Interviewer: The target is 3-dehydroquinate dehydratase, with this sequence: MSRLLLLNGPNLGILGQREPEVYGKATLADIEAAVAQEVKDNGWDVVSVQRESEGELIQAIQSNYDTVGAIVNPGALMIAGWSLRDALANYPRPWIEVHLSNVWAREQFRHESVIAPLASGIVVGLGAYGYELAARALLNLTRD

The starting binder is a nanobody: EVQLVESGGGLVQAGGSLRLSCVASGITVSESLLAWYRQPPGNERDWVATIYSTAIFYADSVKGRFTVSRDNAKNTLYLQMNSLEPEDTATYYCWDFFTDIWGQGTLVTVSS

Folding the sequences together gives this model.
Amino acid sequence: MSRLLLLNGPNLGILGQREPEVYGKATLADIEAAVAQEVKDNGWDVVSVQRESEGELIQAIQSNYDTVGAIVNPGALMIAGWSLRDALANYPRPWIEVHLSNVWAREQFRHESVIAPLASGIVVGLGAYGYELAARALLNLTRD
Amino acid sequence: EVQLVESGGGLVQAGGSLRLSCVASGITVSESLLAWYRQPPGNERDWVATIYSTAIFYADSVKGRFTVSRDNAKNTLYLQMNSLEPEDTATYYCWDFFTDIWGQGTLVTVSS
């Protein structure tokens, strides 16, 4: 069974509670279900990991090299997640960076992501729907 | 419980300097994404500077004049403001990204 890795970084475990006018009302569980639904007809399962620690996210990447692709919302690690970037450089499959908000419309410190240069693509500003679009992108990018 | 308390505001002449402090409790300053914002009288709140890990970012309007630092032993965030201009007059707030807690603010008035 092919598996899709869904990684969410710090503070993303409380989605739906914090700043809903910025991040929307969808919970992490809602996002997981939506991604699973998007990929089920292709026979993919979803491995979902959310951690507050950069080190634990790195361990999740290293433990899941057998996944067919990944969706990564780095949270605040977009700013200074250099170790996460190194781990993603070693991930052998396509992956998409996702942000719920349009980071370009927010404060200047959010305008660059240390992991973005390694991503196969980036989706921003579409809320939870961005994860579904990322899943569709991975289905297309992994087609043989 | 998380609390952020700003201090160090006051009246200063243009060209002067001022250092603001934000004392944190309930969070560890060295592990937090912390920012300074300011709200000029009658205007919206503007971002000033952010510090997270070794990364520090400044708004273009303060770059080269303001410096963010922290003292981990005192669990305190600082904003060193040099070459102050009347346009820097505002209430300055510290903010913690992970808890979404704001301080009460400290007023800075820059006179000509």

Where do they meet?

Designer: Every structure and every shift in binding here is computed, not measured. Numbering runs sequentially along each chain, without an antibody scheme.

The site combines helices and loops. The binder's L33, T50 and F57 gather around the target's F109, while its Y52 covers the target's helical A76, I79 and A80. Framework residues Y37 and W47 meet target E107, and CDR3 reaches target P10, R18, E19 and A76.

Interviewer: What does F97W do in the binder's CDR3?

Designer: Predicted affinity rises, and this becomes the current lead. Phenylalanine touches target R18 and A76, with a backbone hydrogen bond to R18. Tryptophan gives up R18 here but spans A76 and F109, so its larger ring may bridge two hydrophobic spots.

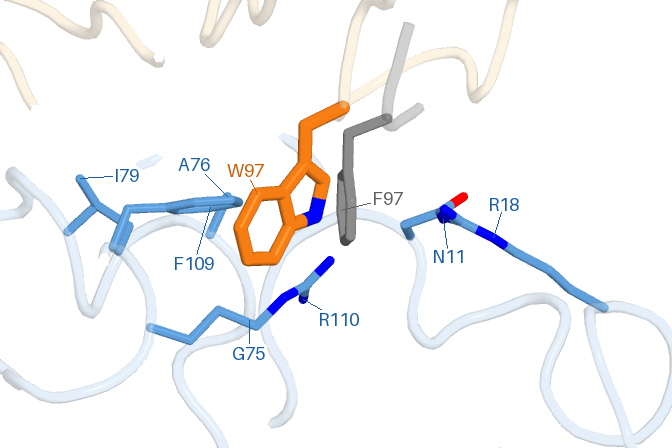
F97W, with the old side chain gray, the new one orange, and target residues including R18, A76 and F109 blue. These views use one predicted model apiece and draw its polar contacts as dashes; the description keeps to bonds found in a majority of the models.

Interviewer: And L33Q, in CDR1?

Designer: It ranks far lower. Leucine lies against target I79 and F109; glutamine keeps only I79, and the binder's W97 loses F109 too. Binder Y52 gains target L77, but a polar amide seems poorly suited to this greasy patch.

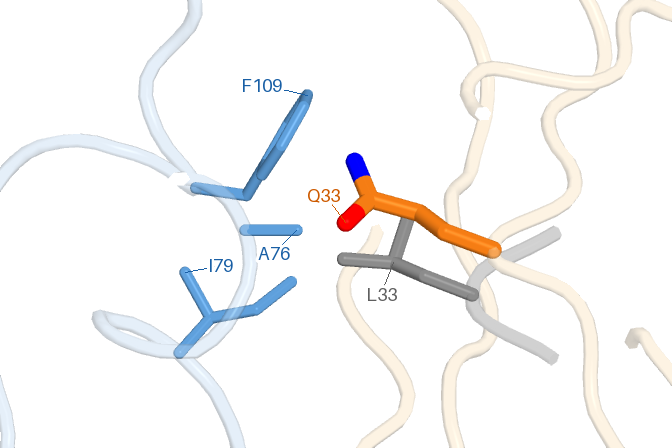
L33Q beside target A76, I79 and F109.

Interviewer: How does Y52G fare in CDR2?

Designer: The predicted effect is negative. Tyrosine covers target A76, I79 and A80, whereas glycine makes no lasting contact. CDR3 picks up target L77, M78 and I79, apparently too little to replace the ring.

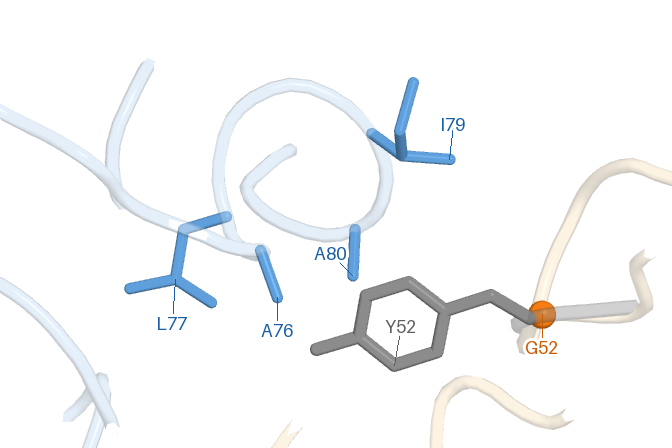
Y52G with target A76, L77, I79 and A80.

Interviewer: What about D100G in CDR3?

Designer: That is expected to be a weaker binder. In the current lead, the aspartate forms a salt bridge with target R18. Glycine has no side chain to offer, and the lost pairing probably explains the cost.

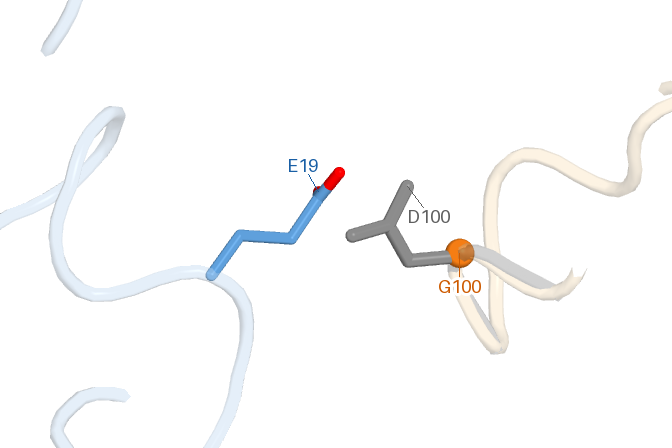
D100G near target E19, with the old binder laid onto the new pose.

Interviewer: And F98L, in the same loop?

Designer: It is inferior by the score. Phenylalanine rests on target P10 and A76, while leucine only grazes N11. The smaller side chain presumably cannot fill the space the ring occupies.

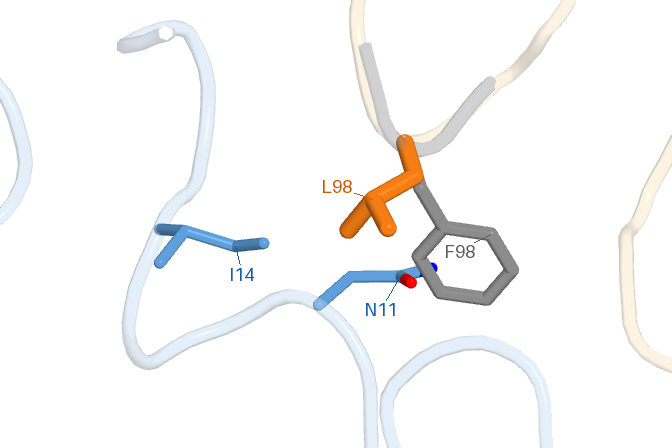
F98L near target N11 and I14, with the old binder superimposed on the new pose.

Interviewer: What comes of pairing Y52W with Y58N in CDR2?

Designer: Predicted affinity falls. Tryptophan keeps the tyrosine's contacts and adds target L77, and position 58 just brushes target Q108 either way. The contacts don't explain the drop, and neither change can be blamed separately.

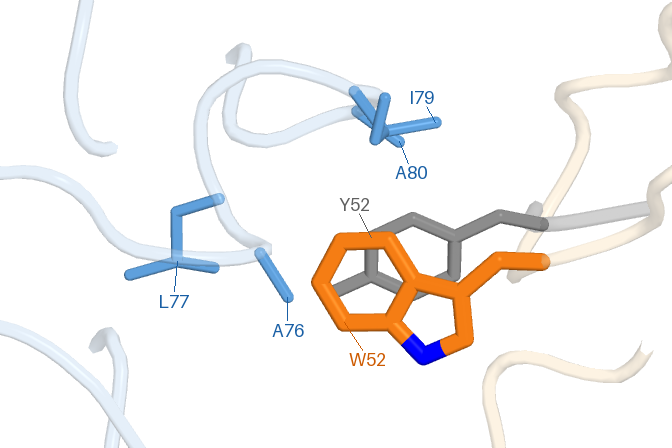
Y52W against target A76, L77, I79 and A80.

Interviewer: And F57I in CDR2 together with D100N?

Designer: The pair ranks higher, and both carry forward. Isoleucine keeps target F109 but lets go of I79. Asparagine trades the salt bridge with target R18 for a hydrogen bond to E19, and binder F98 gains target N11. A neutral amide may sit more comfortably than an acid beside E19, though this trial cannot divide the credit.

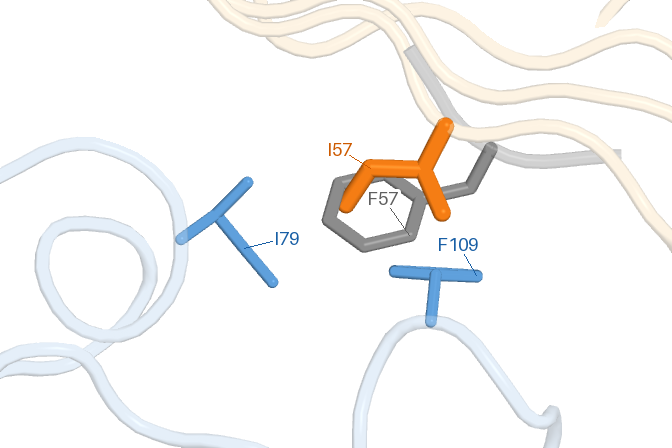
F57I beside target I79 and F109.

Interviewer: What happens with I57R and Y58D?

Designer: The predicted effect is positive, and both join the current lead. Isoleucine touches only target F109; arginine lies along I79, F109 and E112 and hydrogen-bonds to their backbones. D58 merely skims target Q108, where tyrosine has no stable contact. Binder A55 also gains target I79 and A80, and binder D60 bonds to Q108. Arginine donating to backbone carbonyls is a plausible reason, although the changes come together.

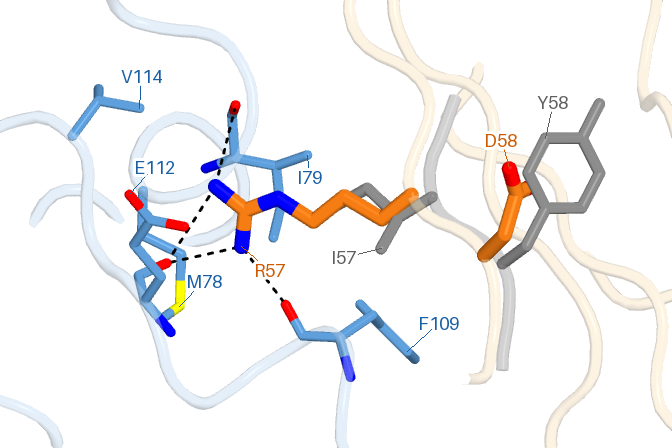
I57R and Y58D with target residues including I79, F109 and E112.

Interviewer: How about T50I with R57H, both in CDR2?

Designer: Predicted affinity falls sharply. Position 50 touches target F109 before and after. Histidine retains F109 but none of the arginine's backbone bonds, and binder D60 loses its bond to target Q108. Histidine may be too short, though isoleucine could contribute as well.

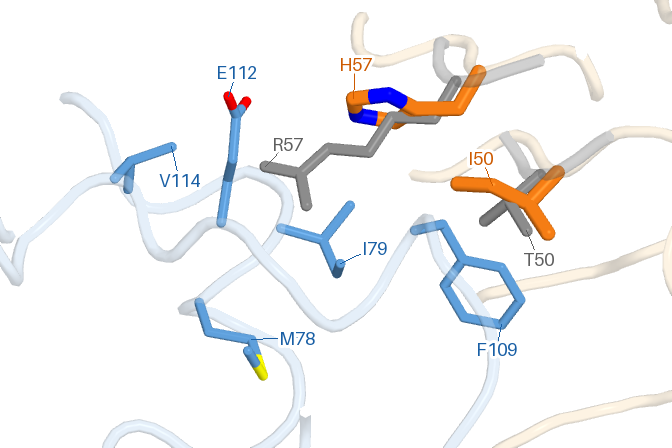
R57H and T50I with target residues including I79, F109 and E112.

Interviewer: And W95I with N100Y, in CDR3?

Designer: That design is far inferior by the score. In the current lead, W95 sits against target F109 and N100 bonds to target E19. The variant cannot be placed reliably on the target, so its contacts are unknown, and either change could be responsible.

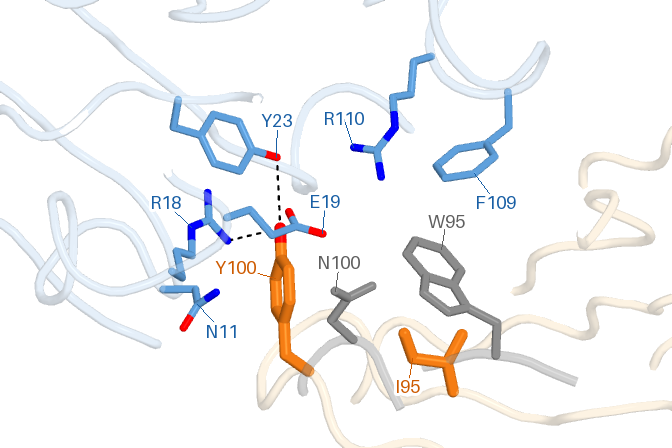
N100Y and W95I with target residues including R18, E19 and F109.

Interviewer: What does the reversal W97F do?

Designer: It ranks lower. By now tryptophan touches target A76, F109 and R110 and has a backbone hydrogen bond to R18. Phenylalanine holds only A76, which again suggests that the larger ring reaches across the site better.

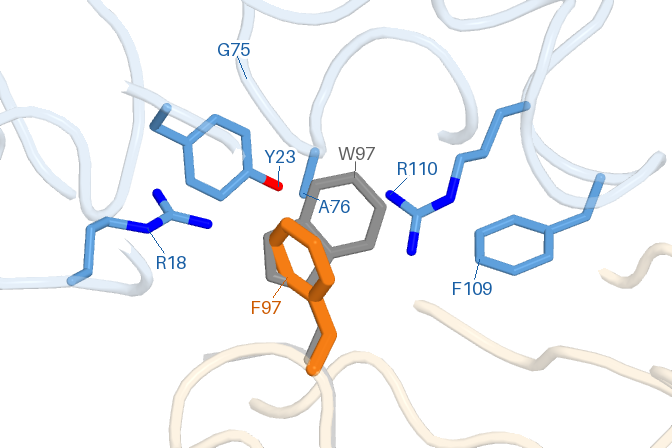
W97F among target residues including R18, A76, F109 and R110.

Interviewer: And W97F combined with A55N in CDR2?

Designer: This is expected to be a much weaker binder. Position 97 loses the same contacts as before. Alanine at 55 touches target I79 and A80; asparagine drops I79 and bonds to W82, while binder Y52 loses target L77. Since W97F alone costs less, A55N appears to add harm, perhaps because a small nonpolar group fits that helix better.

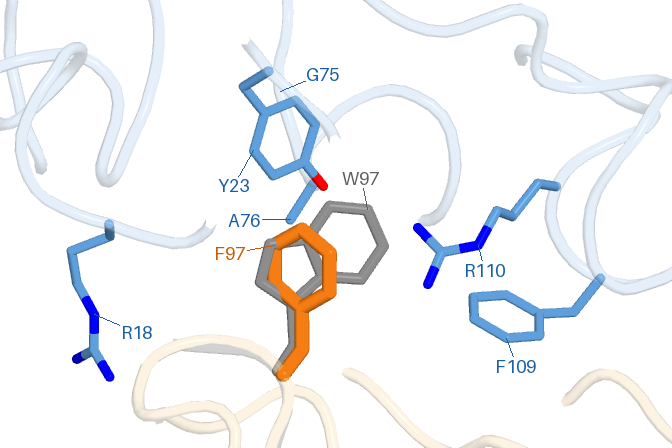
W97F with target residues including G75, A76 and F109.

Interviewer: What about D58R with W97D?

Designer: The rank is about the same, so the current lead stays. Aspartate at 97 keeps the backbone bond to target R18 and replaces the ring's packing with salt bridges to R18 and R110. Position 58 loses its faint touch on target Q108. Elsewhere, binder L33 gains target F109, while W47 and F98 lose target E107 and P10 respectively. Charge pairing may substitute for packing, but D58R clouds the comparison.

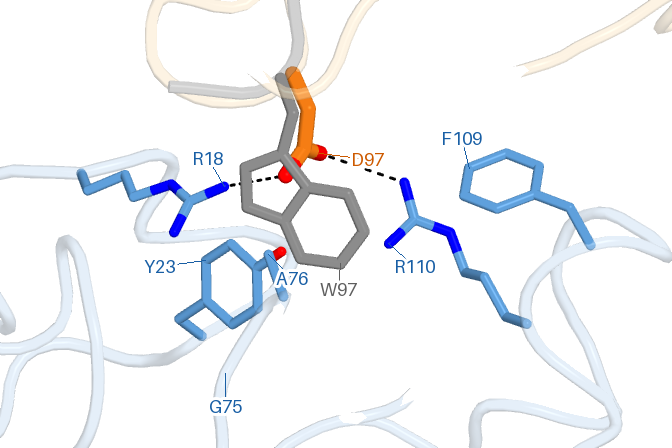
W97D among target residues including R18, F109 and R110.

Interviewer: How does T50L fare?

Designer: It is superior by the score and enters the current lead. Threonine and leucine both touch target F109, so the contacts alone don't explain it. Leucine may offer that ring a better hydrophobic surface.

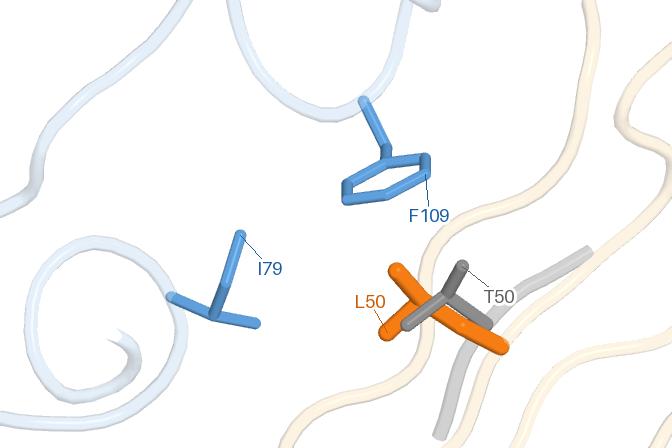
T50L beside target I79 and F109.

Interviewer: And Y52V?

Designer: The predicted effect is strongly negative. Valine keeps target I79 but loses A76 and A80, and binder L33 and A55 both come off I79. The tyrosine may support its neighbours as well as cover the helix. Size alone is no explanation, since glycine costs less in an earlier lead.

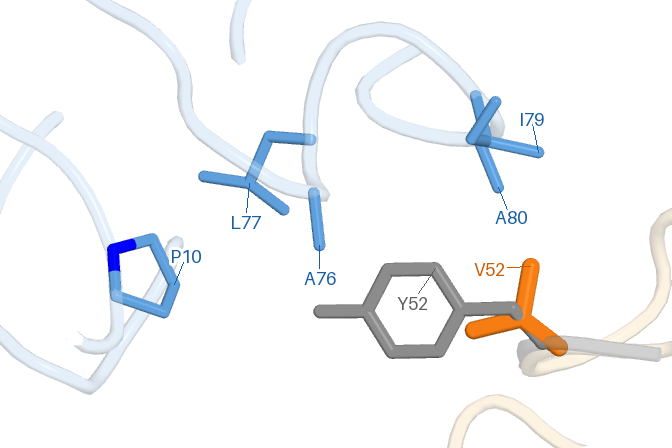
Y52V with target residues including A76, I79 and A80.

Interviewer: What do R57S and D58L do together?

Designer: Predicted affinity falls. Arginine now bonds to the backbones of target M78, I79, F109 and E112, and D58 lightly touches Q108. Neither replacement keeps a steady contact, and binder A55 loses target I79. The missing hydrogen bonds are a likely cause, though not an isolated one.

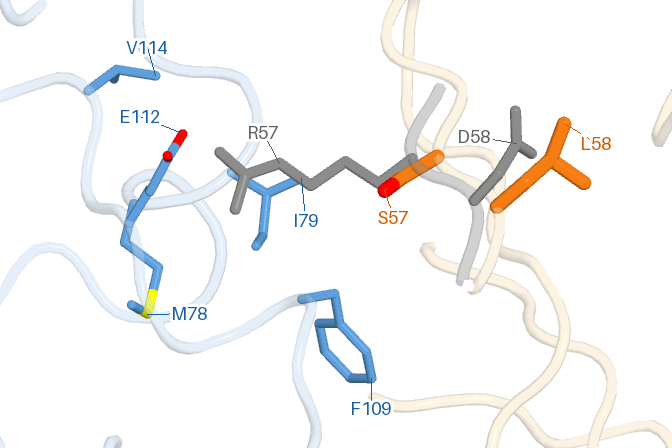
R57S and D58L with target M78, I79, F109, E112 and V114.

Interviewer: And R57L by itself?

Designer: It ranks lower. Leucine only grazes target I79 and F109, and binder A55 again loses I79. This single change shows that the arginine matters to the prediction, probably because a hydrocarbon side chain cannot supply its hydrogen bonds.

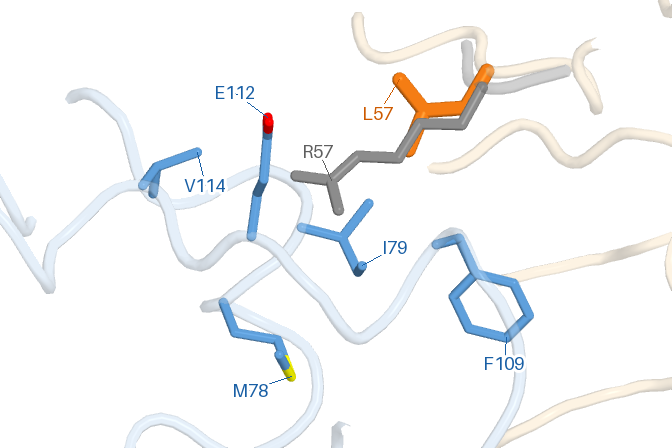
R57L with target M78, I79, F109, E112 and V114.

Interviewer: What about R57L with F98Y?

Designer: That is expected to be a far weaker binder. Leucine again forfeits the arginine's bonds, while tyrosine keeps phenylalanine's contacts with target P10, N11 and A76, including the backbone bond to N11. Target I79 exchanges binder L33 and A55 for L50 and W97. The drop exceeds that for R57L alone, suggesting that the added hydroxyl is unfavorable, though the contacts at 98 don't show why.

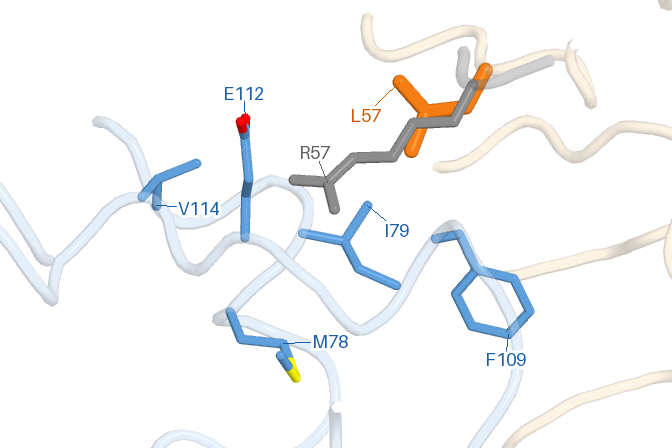
R57L near target residues including I79, F109 and E112.

Interviewer: Which design comes out best overall?

Designer: The one carrying T50L, F57R, Y58D, F97W and D100N. It ranks far higher than the start, and its interface is predicted with confidence.

Its sequence is: EVQLVESGGGLVQAGGSLRLSCVASGITVSESLLAWYRQPPGNERDWVALIYSTAIRDADSVKGRFTVSRDNAKNTLYLQMNSLEPEDTATYYCWDWFTNIWGQGTLVTVSS

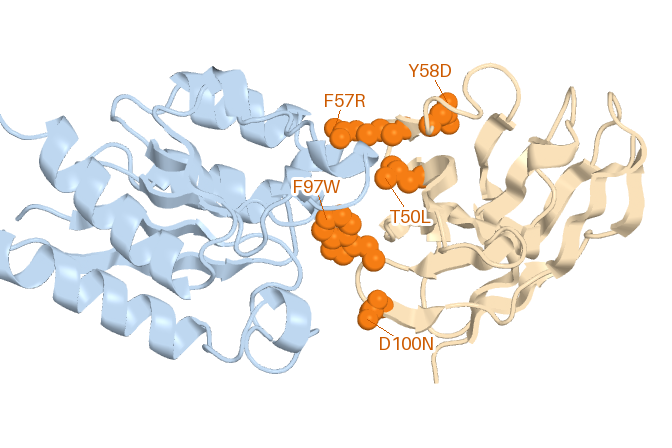
The whole final complex, with the target pale blue, the binder pale orange, and side chains that differ from the start as orange spheres.

Interviewer: So what does this target want from a binder?

Designer: The predictions favor a hydrophobic surround for target I79 and F109, built from binder L33, W47, L50 and W95, with tyrosine at 52 and a small alanine at 55 over the helix bearing A80. They favor arginine at 57, whose long side chain reaches the target's backbone.

In CDR3 they favor phenylalanine at 98 and tryptophan over phenylalanine at 97, although aspartate facing target R18 and R110 may be an alternative there. Polar contacts complete the modelled interface: binder N100 with target E19, Y37 with E107, and D60 with Q108. The support for N100 and D58 comes only from paired changes.

They disfavor polar amides at 33 and 55, small residues at 52, leucine or tyrosine at 98, glycine at 100, and replacements at 57 that give up the backbone hydrogen bonds.